# Reshaping a minibinder against a bacterial cupin

The target is a bacterial cupin.

Target sequence: MKTDDLIRLLDLAPLPGEGGYFRRTHEGPTDPNGRAAYSVIYYLLTPDQPRSQLHWLPIAETYHFYLGDPVEMLILEKGTSGRTLILGQDIGAGQQVQMQVPANCWHGSHLMEGGEFALLGTTMTPGYMDQDYRPADRAGLQRQFPNHAQLIQTLTGEI

Starting binder: MSLPEALWEIYKKHEDPGDAAREIIEYLERNRDRYGPQSERYLLFFSEFYAKFEKGRISAERAEKIIEYMLRYIREMERDGRYRLR

Structure prediction before any mutation:
Amino acid sequence: MKTDDLIRLLDLAPLPGEGGYFRRTHEGPTDPNGRAAYSVIYYLLTPDQPRSQLHWLPIAETYHFYLGDPVEMLILEKGTSGRTLILGQDIGAGQQVQMQVPANCWHGSHLMEGGEFALLGTTMTPGYMDQDYRPADRAGLQRQFPNHAQLIQTLTGEI
Amino acid sequence: MSLPEALWEIYKKHEDPGDAAREIIEYLERNRDRYGPQSERYLLFFSEFYAKFEKGRISAERAEKIIEYMLRYIREMERDGRYRLR
């Protein structure tokens, strides 16, 4: 399965700023401000769009790994030293097919070196809105989470 | 003419995807006051894309596909923003 086939078959589009390719597939009823009760997306990382840039969201985001190659995720939660995990299908090796990023933290991810693609799904309840998104302050996050300084640099660099 | 139609006409004029992206960027910059704040997201995308393409990080064939994916996204976003929310 080639990445262009996935983009075409799943009707995906580039995600400005954050990176990767996406499509919202489902949402619940919306309120007067346009916020859906929940939102569900496909999210695809590729060699030309290999990173989800570090960002902060006020709402928890549940991730599902569907297909492809492993993704390293960085989660930076206030009051912790930060942590990483691997999204992927090799459960026996400790890779996670499903996990949740907590509300009110920073997270980002990248297709691991040599990977051809990673197809993920995410759900947010209530649904995502663009006003939620805060891009990372590299220097500030490196000061708060010095043990992850290199990965913070990678996930705040050029898209 | 709508924003998606204008951008598609620019794209069709160019054989080189770099030239297409550059003219799209110029068009979006000149028309900031016309298309509202969502067009700043489109400008960000094409600016980032153009920088990668000029550094040789994207082949011409791949670049054409990426621009077409983005133009389709813009058409859908301008028609029905709910369809293309993250």

All structures and binding effects here are computed predictions, and experiments might show otherwise.

## 1. K55R

What happens when a lysine in the binder's third helix becomes arginine? K55R ranks about level with its parent, the starting design, and is dropped. Lys55 has no lasting contact with the target, and Arg55 only grazes the target's Glu158, apparently too lightly to matter.

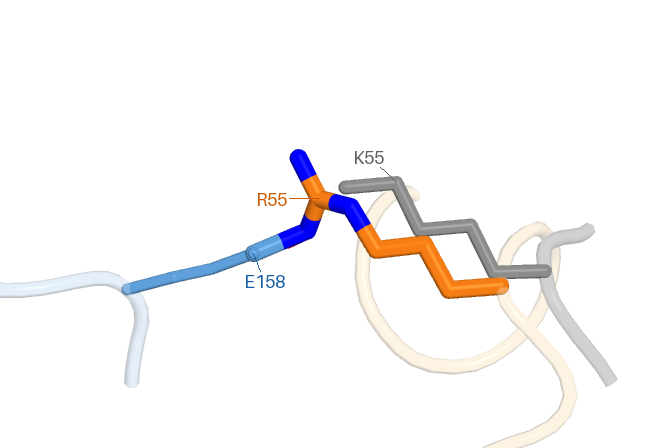
K55R beside target Glu158, with the old side chain in gray, the new one in orange and the target in blue. Dashes in these pictures mark polar contacts in a single prediction; the text follows the consensus of the predictions, so the two can differ.

## 2. L85F

Does an aromatic ring suit the binder's C-terminal loop? L85F leaves predicted binding essentially unchanged, so the parent stays. Leu85 rests against target Arg24, whereas Phe85 lies against target Asp130, trading one contact for another. Binder Lys52 also loses its hydrogen bond to the backbone of target Ile159.

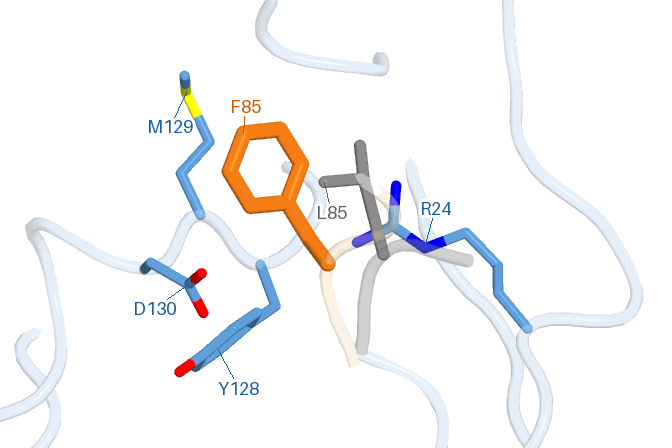
L85F with target Arg24, Tyr128, Met129 and Asp130.

## 3. Y69F+Y83E

How does the binder respond to replacing two tyrosines? Y69F+Y83E is predicted to destabilize the complex severely. In the parent, Tyr69 of helix 4 hydrogen-bonds to target Asp4 and lies against target Ile7 and Pro14, while the binder's Tyr83 just brushes target Arg24. Phenylalanine lacks the bonding hydroxyl and glutamate adds a charge, but the mutant cannot be placed reliably, and either mutation could be responsible.

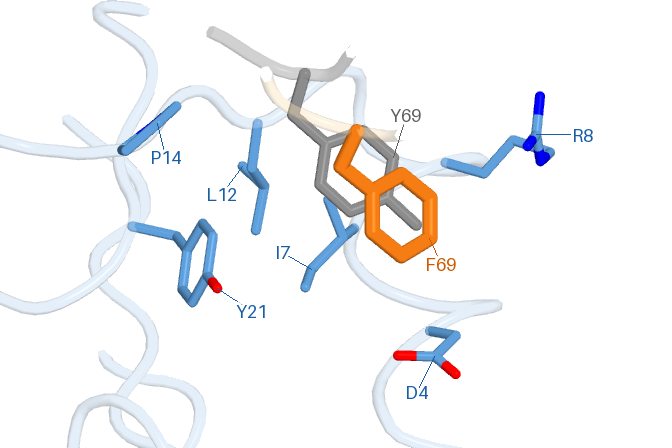
Y69F near target Asp4, Ile7 and Pro14.

## 4. K55R+I66V

What if Arg55 comes with a smaller side chain in helix 4? K55R+I66V is predicted to improve binding and becomes the parent. Arg55 now forms a salt bridge with target Glu158, while Val66, like the isoleucine before it, only skims target Pro14, Tyr21 and Asp48. The bridge plausibly helps, but K55R alone was neutral, so the gain appears to depend on I66V or on the combination.

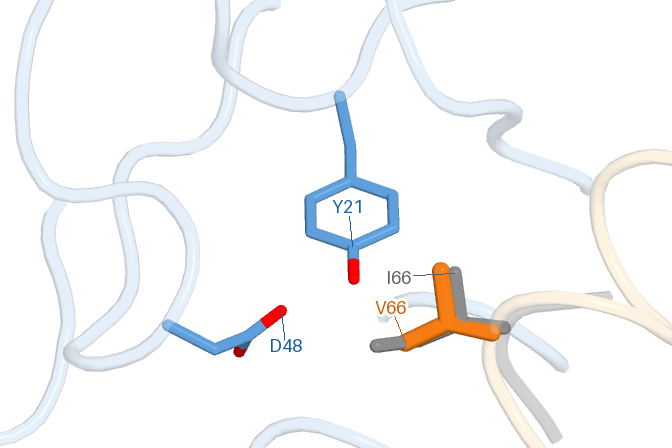
I66V beside target Tyr21 and Asp48.

## 5. F45L+E48N+Y83V

What comes of exchanging two rings and an acid? With F45L+E48N+Y83V, the modelled interface deteriorates sharply. In the parent's helix 3, Phe45 covers target Pro14 and Pro16, and Glu48 leans on target Ile159. Its Tyr83 hydrogen-bonds to target Asp11. Aromatic rings fit well against proline, so losing Phe45 is one plausible cause, though no dependable structure of the mutant emerges.

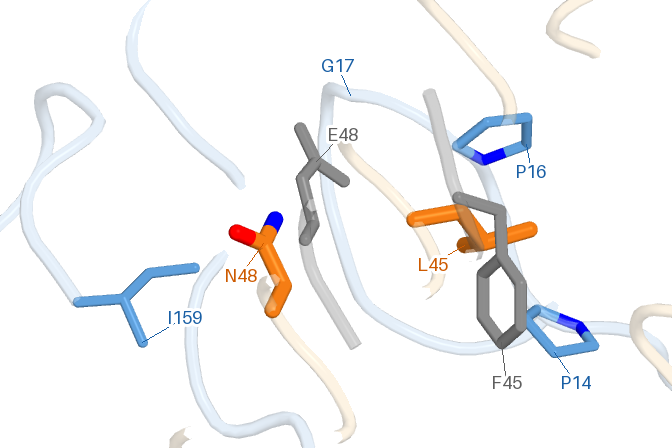
F45L and E48N with target Pro14, Pro16, Gly17 and Ile159.

## 6. R62K+Y73D+R84W

How does R62K+Y73D+R84W, spanning helix 4 and the terminal loop, fare? It ranks far lower, and its position on the target is uncertain. The parent's Arg62 pairs with target Asp4 and Asp48 and hydrogen-bonds to target Tyr21. Binder Tyr73 sits on target Ala13 and Phe22, and binder Arg84 pairs with target Asp11. Disturbing those charge pairs and putting an acid on a nonpolar patch could both be costly.

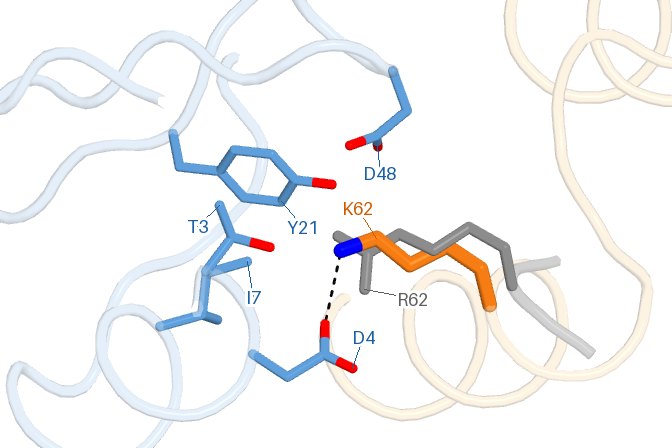
R62K among target Asp4, Tyr21 and Asp48.

## 7. K65E+Y69R

Does helix 4 suit a different charge pattern? K65E+Y69R is expected to be a weaker binder. The parent's Lys65 forms a salt bridge with target Asp4, which also accepts a hydrogen bond from binder Tyr69. The mutant replaces both partners, and its Glu65 might repel that aspartate, but its placement is too uncertain to confirm this.

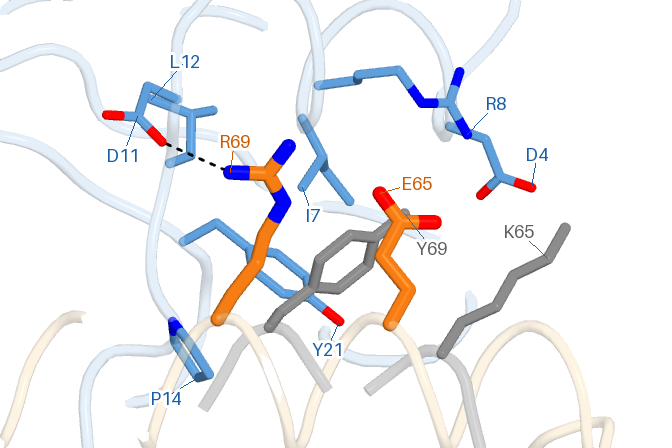
K65E and Y69R near target Asp4, Ile7 and Asp11.

## 8. L85F

What does L85F do in a parent carrying K55R+I66V? Here it is predicted to stabilize the complex, and it is kept. The side chain again moves from target Arg24 to target Asp130, while binder Arg86 loses its contact with target Phe22. The same swap of partners was neutral earlier, so the contacts do not explain the gain.

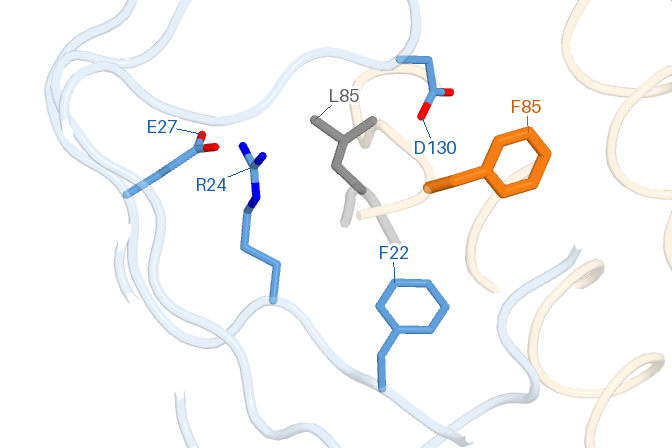
L85F with target Phe22, Arg24, Glu27 and Asp130.

## 9. R86N

What if the binder ends in asparagine? R86N is predicted to impair binding greatly. Asn86 retains the contacts with target Leu15 and Tyr128 and the backbone hydrogen bond to target Arg24, and adds packing against target Phe22. However, this short, neutral side chain cannot replace the salt bridges from Arg86 to target Glu18 and Glu61. Packing alone seems insufficient at this acidic site.

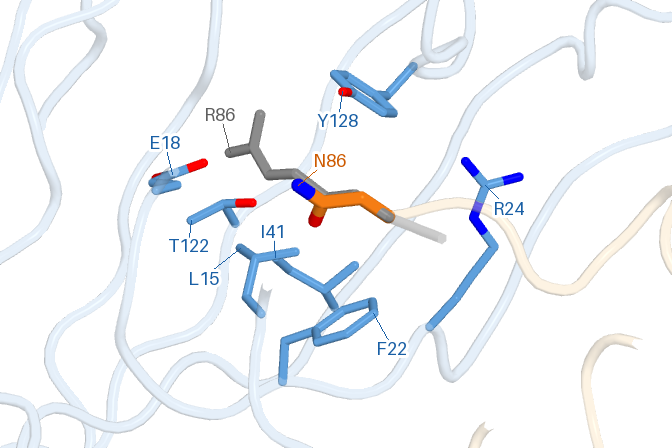
R86N among target Leu15, Glu18, Phe22, Arg24 and Tyr128.

## 10. E48D

Does shortening an acid in helix 3 matter? The modelled interface improves with E48D, which joins the parent. The binder's Asp48 still touches target Ile159 but gives up a hydrogen bond to the backbone of target Gly17. The benefit may be indirect: binder Leu44 now meets that glycine, and binder Tyr83 gains a hydrogen bond to target Asp11 and packing against target Arg23.

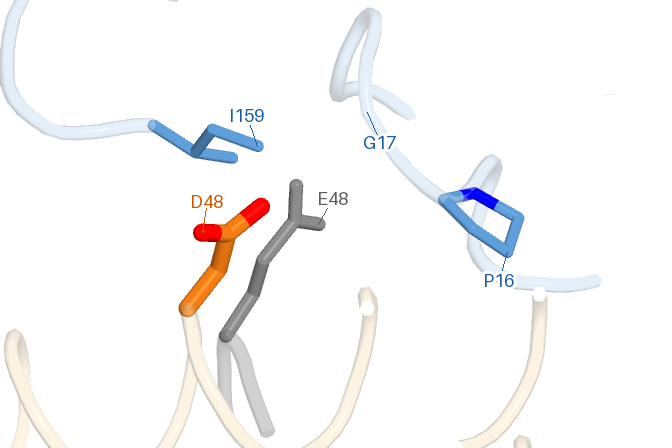
E48D beside target Pro16, Gly17 and Ile159.

## 11. R41I+Y73W+R86Q

What follows from replacing two arginines and enlarging a ring? R41I+Y73W+R86Q ranks far lower and yields no trustworthy binding geometry. The parent's Arg41 pairs with target Asp130, and its Arg86 with target Glu18 and Glu61. Neutral replacements cannot form those salt bridges, which probably contributes. Whether tryptophan could fit against target Ala13 and Phe22 remains open.

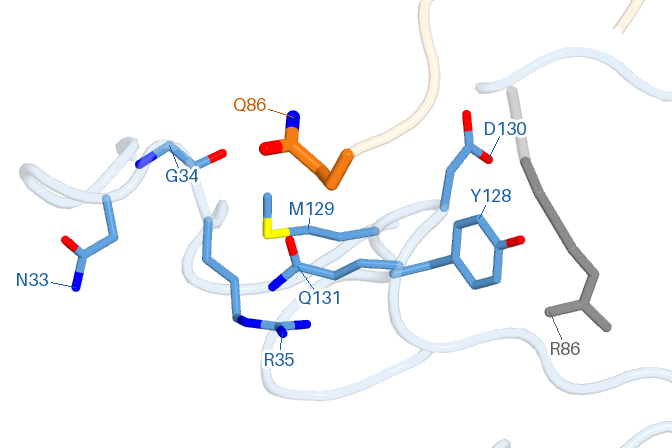
R86Q, with the mutant overlaid on the parent's pose, near target Arg35, Tyr128 and Asp130.

## 12. E64K+M70A

How does helix 4 take a charge reversal and a shortened side chain? E64K+M70A is expected to be a much weaker binder. Binder position 64 makes no persistent target contact in either form. Met70, however, presses against target Pro14, which alanine scarcely reaches. Lost nonpolar packing is the more direct explanation, although the charge reversal cannot be excluded.

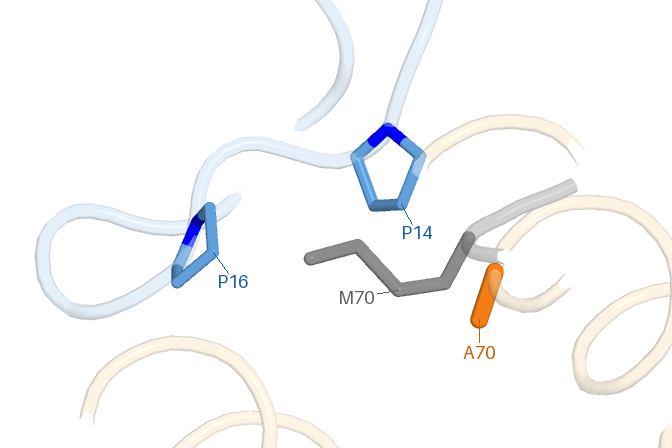
M70A beside target Pro14 and Pro16.

## 13. S47I

What does extra nonpolar bulk do in helix 3? S47I makes little difference to the ranking and is not kept. Neither serine nor isoleucine engages the target steadily, which fits the result. Binder Tyr83 loses its contacts with target Asp11 and Arg23, suggesting that these are dispensable.

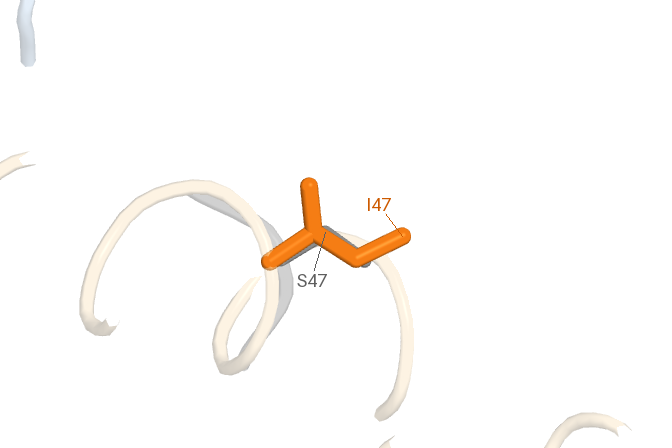
S47I, with no target residue near enough to draw.

## 14. D48E+Y69R+M70S

What if the binder regains Glu48 alongside two mutations in helix 4? D48E+Y69R+M70S is predicted to destabilize the complex substantially. Glu48 bonds to the backbone of target Gly17 but leaves target Ile159. Arg69 keeps the tyrosine's contact with target Ile7 and trades target Asp4 and Pro14 for Arg8 and a salt bridge with Asp11. Ser70 hardly reaches target Pro14, so that proline loses two packing partners, a possible cause. The salt bridge from binder Lys65 to target Asp4 also disappears.

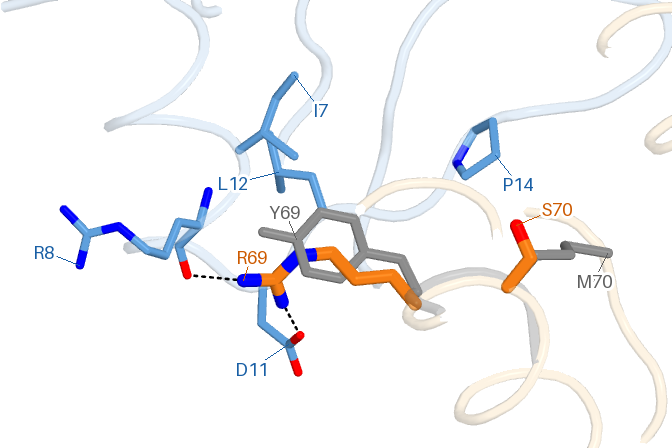
Y69R and M70S near target Ile7, Arg8, Asp11 and Pro14, with the parent overlaid on the new pose.

## 15. R41T

Can threonine stand in for arginine in helix 3? R41T is predicted to impair binding severely, leaving no well-defined complex. Arg41 both lies against target Asp130 and pairs with its charge. Threonine is short and neutral, so this single mutation suggests that the position needs reach, positive charge or both.

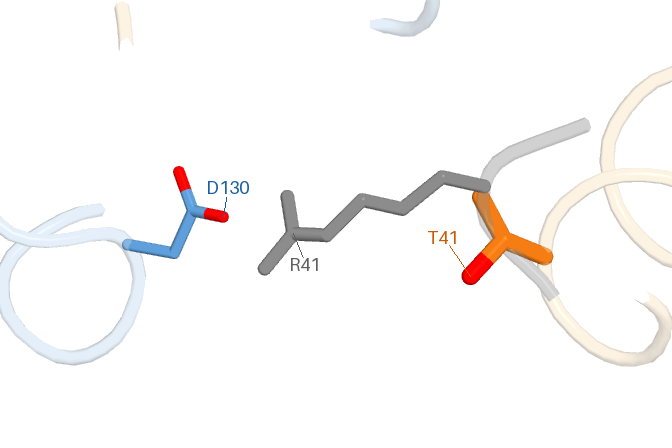
R41T beside target Asp130.

## 16. R41K+K52T+V66H

What about lysine at that position, with further mutations in helices 3 and 4? R41K+K52T+V66H ranks far lower, and its contacts cannot be read with confidence. Lys41 preserves the charge, but Thr52 is probably too short for the hydrogen bonds that Lys52 makes to the backbone of target Asp48 and Ile159. His66 may also crowd the space near target Tyr21. These effects cannot be separated.

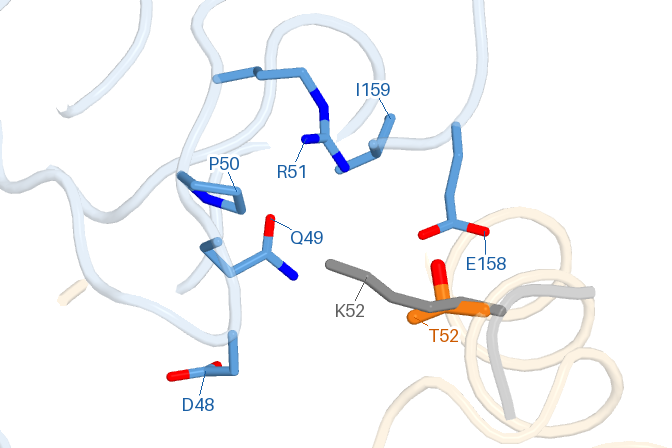
K52T, with the mutant overlaid on the parent's pose, near target Asp48, Arg51, Glu158 and Ile159.

## 17. D16N+D48E+Y69R

How do Glu48 and Arg69 fare alongside a mutation in a binder loop? D16N+D48E+Y69R is expected to be a stronger binder and becomes the parent. Arg69 exchanges the tyrosine's contacts with target Asp4 and Pro14 for a salt bridge with target Asp11, while staying against Ile7. Glu48 engages both Gly17 and Ile159 of the target, and binder position 16 still makes no stable contact. Elsewhere, binder Glu76 and Arg82 gain salt bridges with target Arg23 and Glu27, respectively.

Mutant 14 shares two of these mutations but lacks Met70. The contrast again points to that methionine, although D16N may contribute.

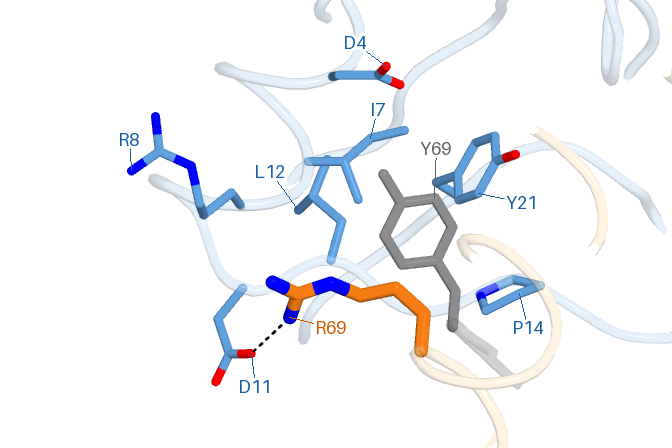
Y69R among target Asp4, Ile7, Asp11 and Pro14.

## 18. F85L

What happens if binder position 85 returns to leucine? With F85L, the modelled interface deteriorates greatly. Phe85 spans target Pro16 and Asp130, whereas Leu85 touches target Tyr128 and Asp130. Binder Arg41 also loses its hydrogen bond to the backbone of target Pro16, and binder Glu76 its salt bridge with target Arg23. In this parent, the ring may help hold the target's loop against the binder.

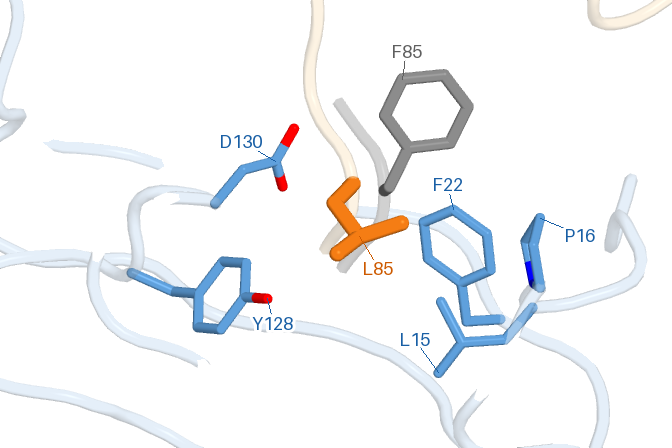
F85L with target Pro16, Tyr128 and Asp130.

## What this target wants

The best design is mutant 17, which carries D16N+K55R+I66V+Y69R+L85F relative to the start. It ranks far higher than the starting binder, and its interface is modelled with confidence.

Final binder: MSLPEALWEIYKKHENPGDAAREIIEYLERNRDRYGPQSERYLLFFSEFYAKFERGRISAERAEKVIERMLRYIREMERDGRYRFR

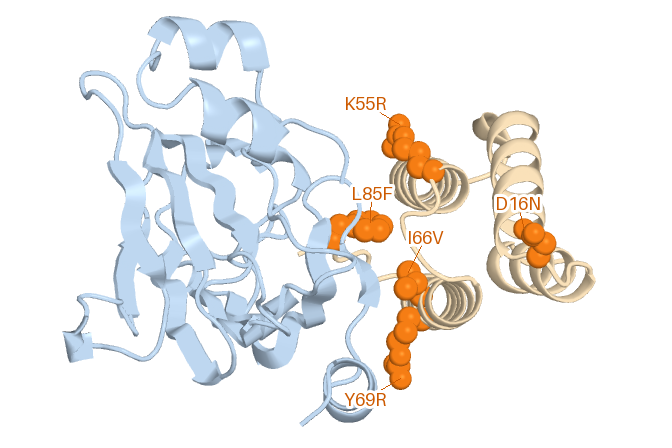
The final complex, with the target in pale blue, the binder in pale orange and the side chains that differ from the start as orange spheres.

The predictions favor long, positive side chains facing the target's acids. The clearest cases are binder Arg41 at target Asp130 and binder Arg86 at target Glu18 and Glu61. With less direct evidence, they also favor binder Arg62 and Lys65 near target Asp4, binder Arg55 near target Glu158, and binder Lys52 reaching the target's backbone. Binder position 69 can hold tyrosine directed at target Asp4 or, in a suitable background, arginine directed at target Asp11.

They also favor large nonpolar or aromatic side chains at binder Phe45, Met70 and Phe85 around target Pro14 and Pro16, with binder Tyr73 over target Ala13 and Phe22. Of these, only position 85 is tested alone, and the value of its ring depends on the rest of the binder. Binder position 48 accommodates either acid, depending on context.

The predictions disfavor neutral replacements for binder Arg41 or Arg86. Combined mutations also caution against shrinking the side chains over the target's prolines or placing an acid opposite its Asp4.